Mutating a minibinder against a Comamonas UspA domain-containing protein

The binder covers an exposed β-strand edge and the neighboring helices of its target, a UspA domain-containing protein from Comamonas. This surface mixes nonpolar side chains with acidic ones.

Target sequence: MYTHIMIAVDGSSESLQAVREALKLIARGLRTEIALVNVQEPASLLELATRDADAIAAAAVQAGENLMSEAAALLDAEGVGYSMEVVLGEPGSMLLEMAEDLNADMVIMGARGMGALKSAIVGSVSKTVITHCRRPVLVVRSPEEEDLAEAEAAEDAA

Starting binder, 74 residues: MPEPEFSIRAEITVRLKLGEDRVAVSAPFEVAGPEPGDPEMLARVEEKRREAGRSAFTEAIRLLREERRRRRRR

The binder's first strand pairs with the target's backbone from Tyr82 to Leu88, while its helix lies across target residues from Asp54 to Asp76. All structures and effects on binding here are computational predictions, not measurements. Each mutant is built from the best design so far, the incumbent, and compared with it.

The first mutant changes two binder helix residues, Leu42 to Trp and Arg65 to Glu. The leucine packs on target Asp76, and the arginine forms a salt bridge with target Asp54. Predicted binding is weaker, and no reliable pose emerges. Charge repulsion at Asp54 or the bulk of tryptophan could be responsible.

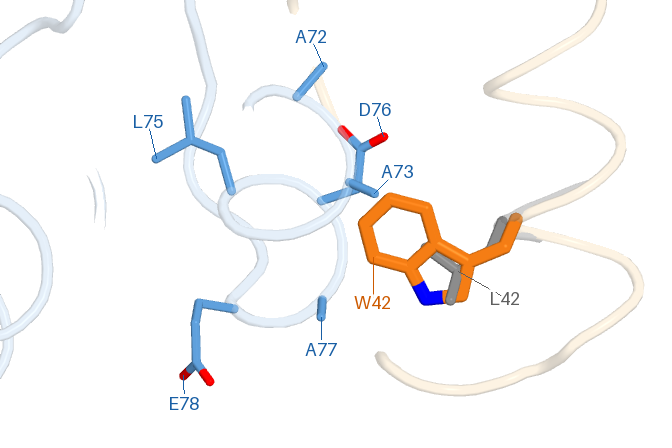
Leu42 to Trp, overlaid on the earlier pose near target Asp76 and Ala77, with the old side chain gray, the new one orange and target residues blue. Here and below, any dashes link polar atoms that lie close in one sampled model; the text counts only contacts that most of the models share.

Next, binder Lys17 changes to Phe. The lysine packs on target Met94, pairs with target Glu97 and makes a backbone hydrogen bond to target Leu88. This mutant is a better predicted binder and becomes the incumbent. Phenylalanine keeps the backbone bond and packs on target Val87, Met94 and Glu97. Covering this largely nonpolar patch appears to be worth more than the salt bridge.

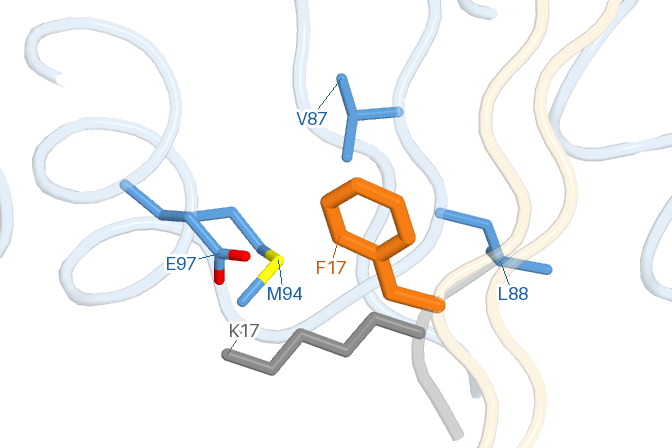
Lys17 to Phe, with target Val87, Leu88, Met94 and Glu97.

Arg9 to Leu, Val14 to Phe and Gly37 to Phe come together. The arginine's backbone bonds to target Tyr82, the valine packs on target Val61, and the glycine grazes target Asp76 and Ala77. The mutant falls far behind in the prediction, with no dependable placement. Either new ring might crowd the interface, so extra hydrophobic bulk is no guarantee of improvement.

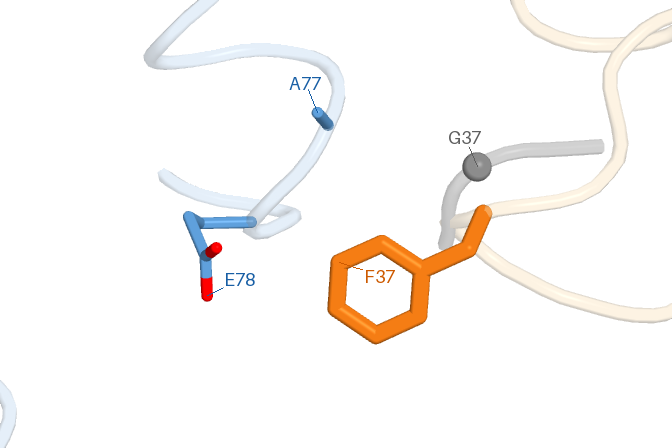
Gly37 to Phe, with target Ala77 and Glu78.

Another mutant combines Phe17 to Arg with Arg22 to Glu. The phenylalanine covers the target's Val87 and Met94 patch, and the arginine pairs with target Glu97. The combination is expected to reduce affinity greatly, and the pose becomes uncertain. It plausibly suffers both from losing the ring and from setting an acid against an acid.

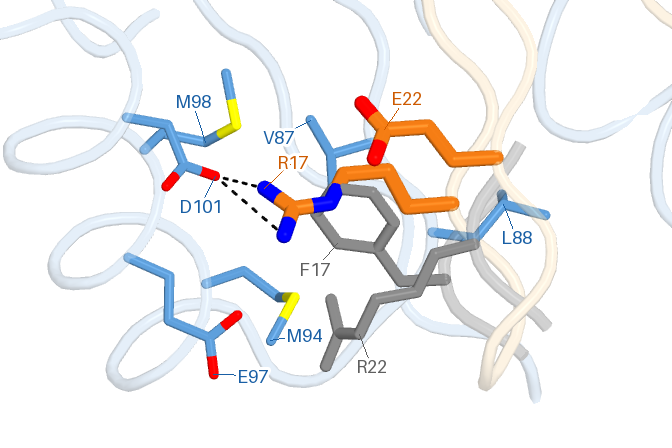
Phe17 to Arg and Arg22 to Glu, with target Val87, Met94, Glu97 and Asp101.

Binder Ile8, a strand residue packing on target Asp76, changes to Leu. Predicted binding is stronger, and Leu8 is carried forward. It touches target Gly79 as well as Asp76, and binder Pro36 also packs on Gly79. Leucine branches farther from the backbone, which may suit the turn at the end of this target helix.

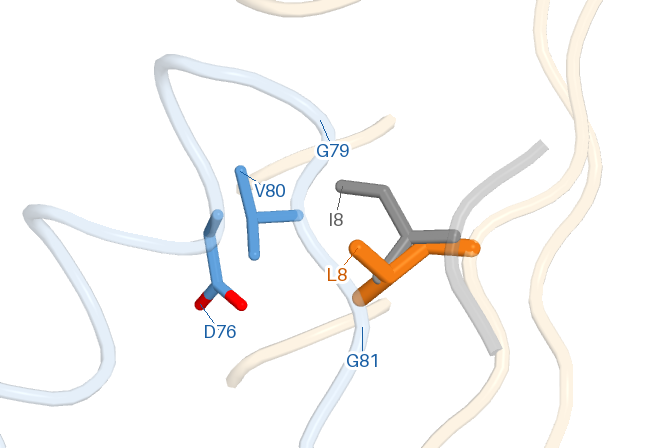
Ile8 to Leu, with target Asp76, Gly79, Val80 and Gly81.

Gly37 to Lys, Val45 to Ala and Gly53 to Ala alter residues with only light contacts: to target Ala77 and Asp76, Asp76 and Tyr82, and Val61 and Glu65, respectively. The result is a poorer predicted binder. Lys37 packs on target Ala77 and Ala53 on target Glu65, but binder Arg9 and Glu11 lose their backbone bonds to target Tyr82, and binder Pro36 leaves target Gly79. That end of the strand pairing seems to loosen.

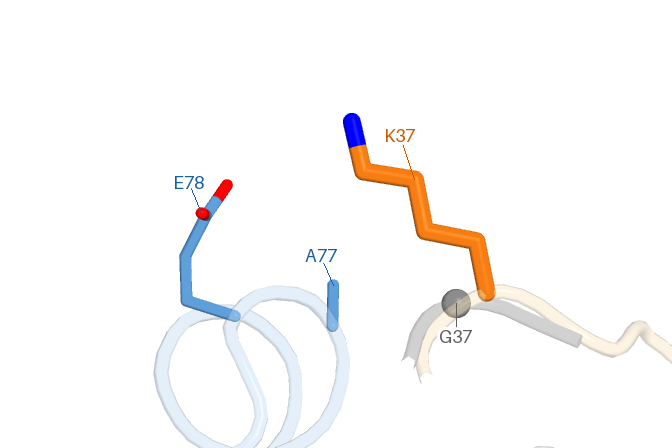
Gly37 to Lys, with target Ala77 and Glu78.

Gly53 to Ala is then tested alone, at the helix position that brushes target Val61 and Glu65. Predicted binding is about the same, so the incumbent stays. Alanine's contacts are just as faint, while binder Arg50 gains a salt bridge to target Glu65 and binder Arg65 loses its own to target Asp54. The previous setback therefore probably involves the other mutations.

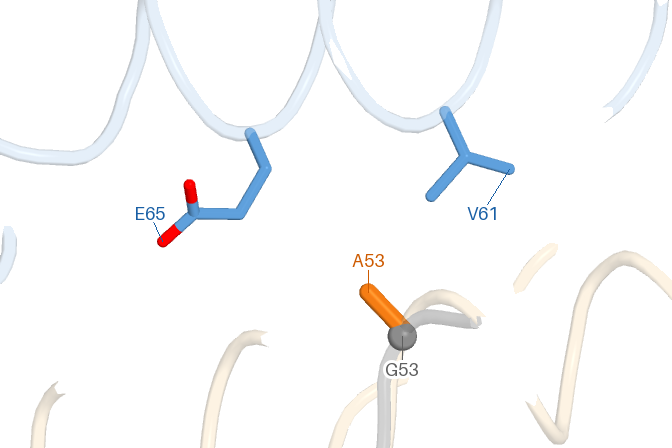
Gly53 to Ala, with target Val61 and Glu65.

Glu11 to Pro and Ile12 to Leu both fall in the paired strand. The glutamate's backbone bonds to target Tyr82 and Met84, and the isoleucine packs on Met84. Predicted binding is much weaker. Leu12 still packs on Met84 and binder Phe17 gains target Met98, but binder positions 9 and 11 lose their bonds to Tyr82. Proline is the likely cause, since it has no backbone NH to donate.

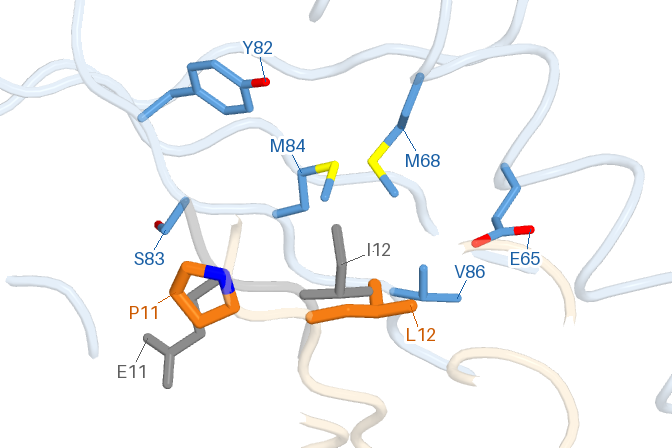
Glu11 to Pro and Ile12 to Leu, with target Tyr82, Ser83 and Met84.

The next mutant carries Ile12 to Val, Met41 to Phe and Ile61 to Leu. Ile12 packs on target Met84, Met41 has no steady contact, and Ile61 packs on target Ala57. It comes out ahead in the prediction, and all three mutations join the incumbent. Val12 keeps Met84, Phe41 grazes target Asp76, and Leu61 packs on target Asp54. Binder Pro36 and Arg49 add packing on target Glu78 and Tyr82, respectively, although binder Arg9 loses its backbone bond and binder Glu11 nears the like-charged target Glu85. A better overall fit is plausible, but no single mutation can be credited.

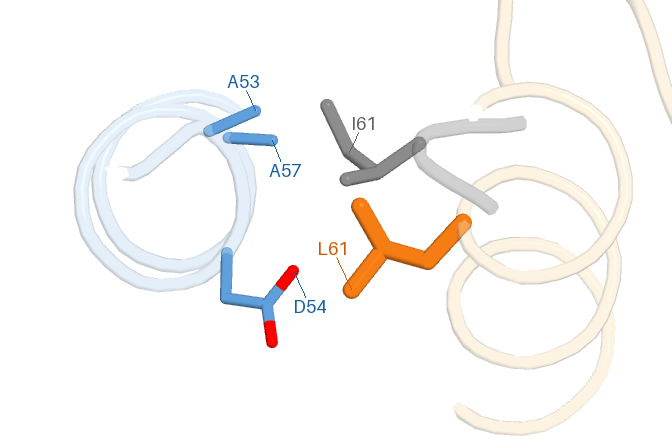
Ile61 to Leu, with target Ala53, Asp54 and Ala57.

Binder Ser7, which has no steady contact, changes to Arg. The prediction is essentially unchanged, and serine stays. Arginine finds no partner either, suggesting that positive charge needs precise placement even on an acidic target.

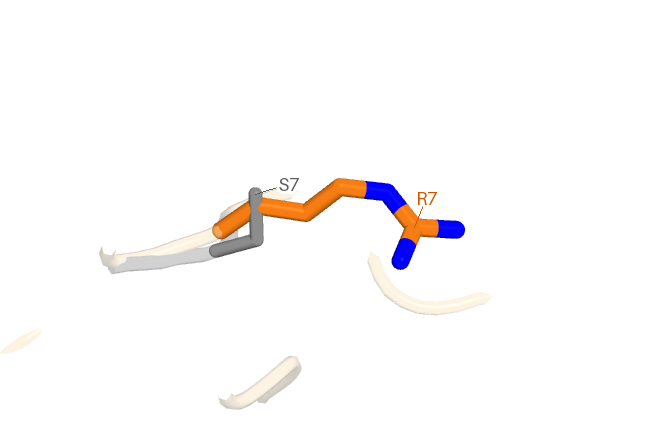
Ser7 to Arg, with no target residue close enough to draw.

Pro36 to Glu is paired with Arg49 to Glu. The proline packs on target Glu78 and Gly79. The arginine packs on target Ala72, Tyr82 and Met84, hydrogen-bonds to Tyr82 and forms a salt bridge with target Asp76. This is a far poorer predicted binder, without a trustworthy pose. Both mutations bring negative charge toward target acids, and either could be disruptive.

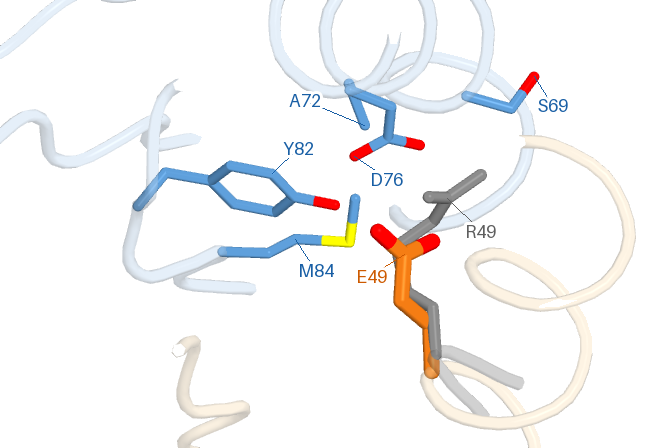
Arg49 to Glu, overlaid on the earlier pose with target Ala72, Asp76, Tyr82 and Met84.

Phe6 to His and Arg68 to Tyr act at opposite ends of the interface. The phenylalanine packs on target Gly79, and the arginine skims target Leu48 and Ala53. The mutant comes out behind in the prediction. Neither replacement holds a steady contact, and losing the nonpolar cover over Gly79 may be the larger cost.

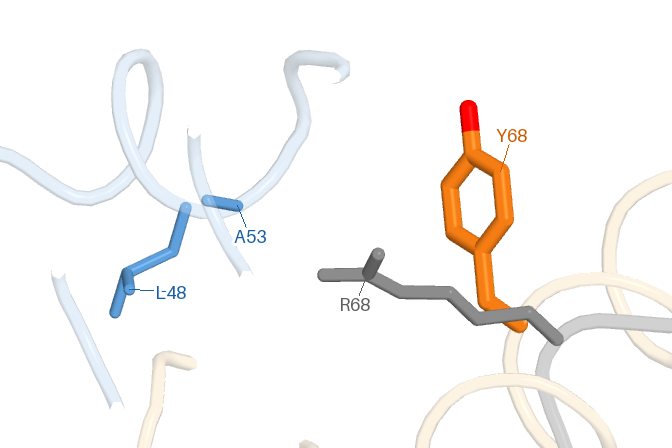
Arg68 to Tyr, with target Leu48 and Ala53.

Binder Thr13 changes to Met. Threonine packs on target Glu85 and bonds through its backbone to target Met84 and Val86. The mutation is expected to reduce affinity. Methionine keeps all these contacts, so they do not explain the result, though threonine's β-branched shape generally favors strands.

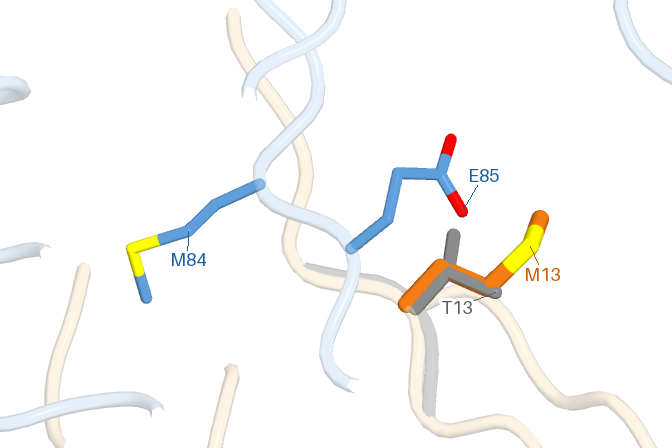
Thr13 to Met, with target Met84 and Glu85.

Leu8 to Asp, Leu18 to Val and Pro36 to Gln follow. By now Leu8 packs on target Asp76, Gly79 and Val80, Leu18 on target Leu48 and Leu88, and Pro36 on target Glu78 and Gly79. Predicted binding is far weaker, and the binder cannot be placed with confidence. Nonpolar packing is probably lost at both ends of the strand, and the new aspartate may repel Asp76.

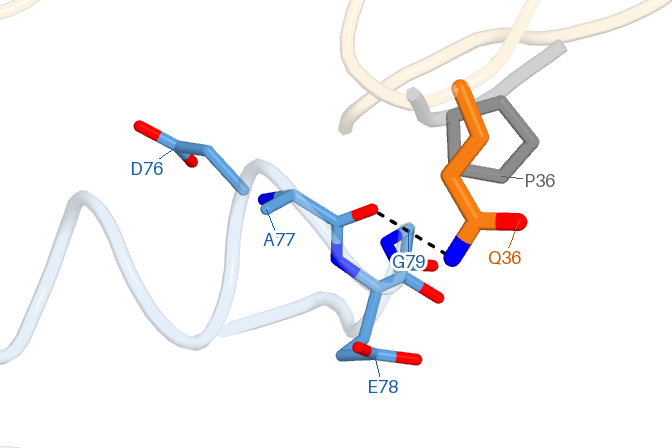
Pro36 to Gln, with target Asp76, Ala77, Glu78 and Gly79.

Another mutant combines Phe29 to Tyr with Arg65 to Tyr. The phenylalanine lightly touches target Tyr82, and the arginine pairs with target Asp54. It ends up far behind in the prediction. Tyr29 hydrogen-bonds to Tyr82, but binder Arg49 loses its bond and packing there. Tyr65 has no steady contact, and binder Leu18 leaves target Leu48. The new hydroxyl may displace a more useful interaction, adding to the loss of the salt bridge.

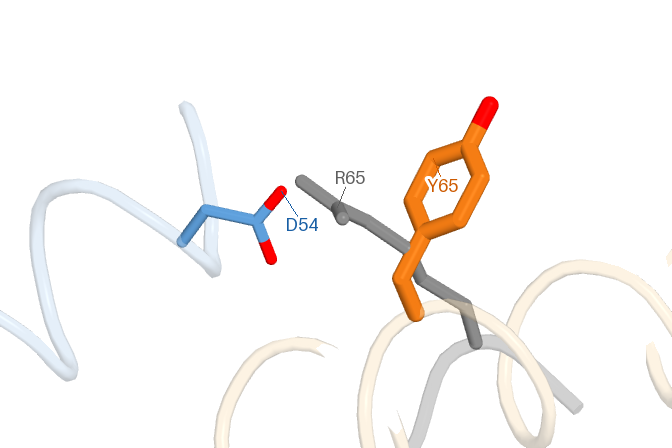
Arg65 to Tyr, with target Asp54.

Gly37 to Lys returns, now with Arg68 to Gln. The glycine grazes target Ala77, and the arginine target Leu48 and Ala53. The pair is expected to enhance affinity, and both mutations are kept. Lys37 hydrogen-bonds to the backbone of Ala77 and forms a salt bridge with target Glu78, while Gln68 has no steady contact. Lysine is the likelier contributor, though it is not tested alone. It lacked these bonds in the earlier mutant, so its value seems to depend on its surroundings.

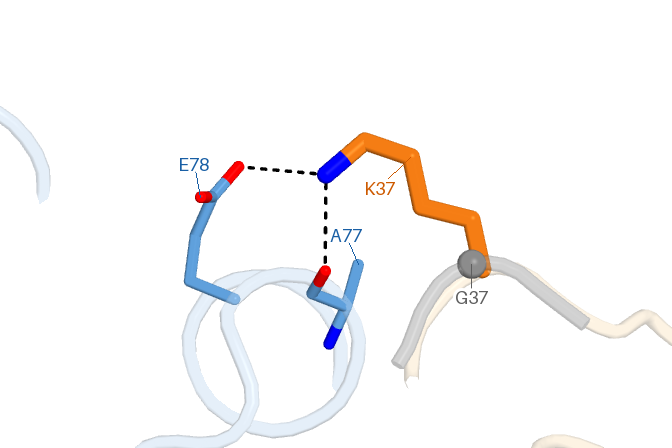
Gly37 to Lys, with target Ala77 and Glu78.

Binder Leu18, packing on target Leu48 and Leu88, changes to Met. The two designs are level in the prediction, and leucine stays. Methionine retains Leu48 but not Leu88, and binder Leu42 gains contact with target Ala77. This site apparently tolerates another nonpolar side chain of similar size.

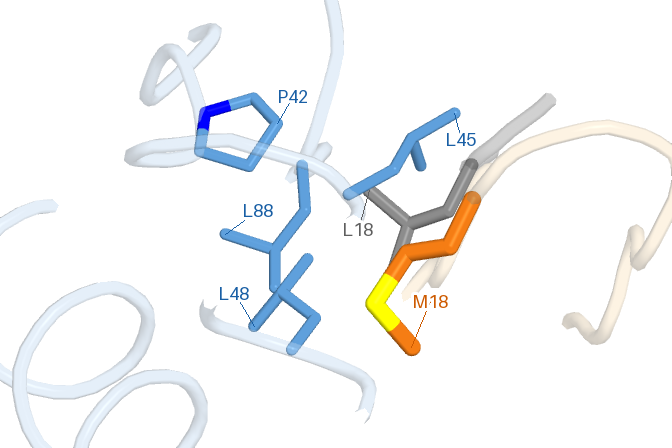
Leu18 to Met, with target Pro42, Leu45, Leu48 and Leu88.

Leu8 to Ile reverses an earlier mutation, at the residue packing on target Asp76, Gly79 and Val80. The mutant is a poorer predicted binder. Isoleucine keeps Asp76 and Gly79 but misses Val80, supporting the inference that leucine's shape fits this turn better.

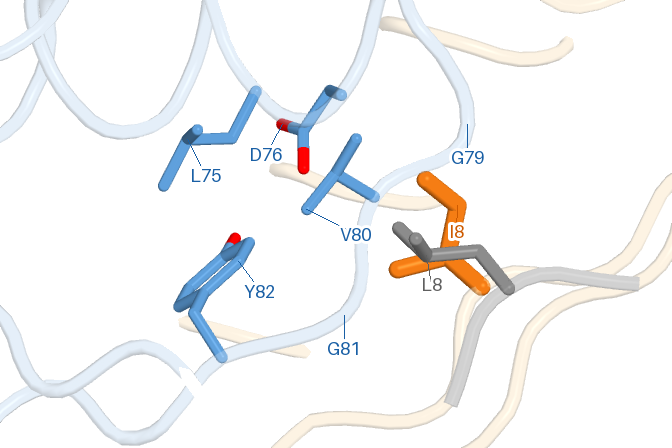
Leu8 to Ile, with target Asp76, Gly79 and Val80.

Glu5 to Gln, Phe57 to Ser and Thr58 to Glu come together. Of the old residues, only phenylalanine has steady contacts, packing on target Ala57, Ala58 and Val61. Predicted binding hardly changes, and the incumbent stays. Serine only brushes Ala58 and Val61, and the other replacements make no steady contact. The ring may be dispensable, unless its loss is offset in ways the contacts do not show.

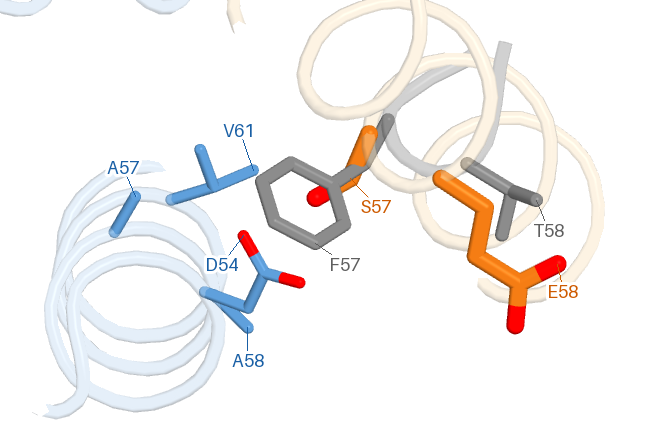
Phe57 to Ser and Thr58 to Glu, with target Asp54, Ala57, Ala58 and Val61.

The best design is a far better predicted binder than the start, with a confidently modelled interface. It carries Ile8 to Leu, Ile12 to Val, Lys17 to Phe, Gly37 to Lys, Met41 to Phe, Ile61 to Leu and Arg68 to Gln.

Final binder: MPEPEFSLRAEVTVRLFLGEDRVAVSAPFEVAGPEPKDPEFLARVEEKRREAGRSAFTEALRLLREEQRRRRRR

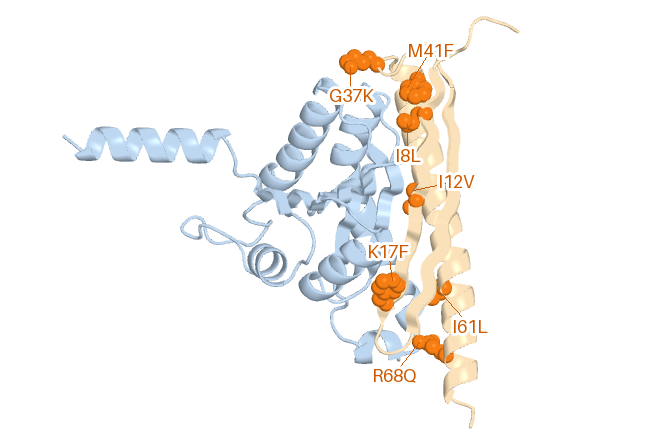
The final complex, with the target pale blue, the binder pale orange and side chains that differ from the start as orange spheres.

For this target, the predictions favor an unbroken binder strand, with positions 11, 13, 15 and 17 bonding to the target's backbone from Tyr82 to Leu88, and threonine preferred over methionine at 13. They favor nonpolar side chains at both ends of that strand. The clearest cases are binder Leu8 against target Gly79 and Val80, and binder Phe17 over target Val87 and Met94. Less directly, they support phenylalanine at binder position 6, proline at 36, and leucine or methionine at 18.

Around the strand, the favored design places basic residues against target acids: binder Arg15 with Glu85, Arg22 with Glu97, Lys37 with Glu78, Arg49 with Asp76 and Arg65 with Asp54, although none of these pairs is tested in isolation. The predictions argue against proline within the paired strand, acids facing target acids, and mutations that disturb the bonds around target Tyr82.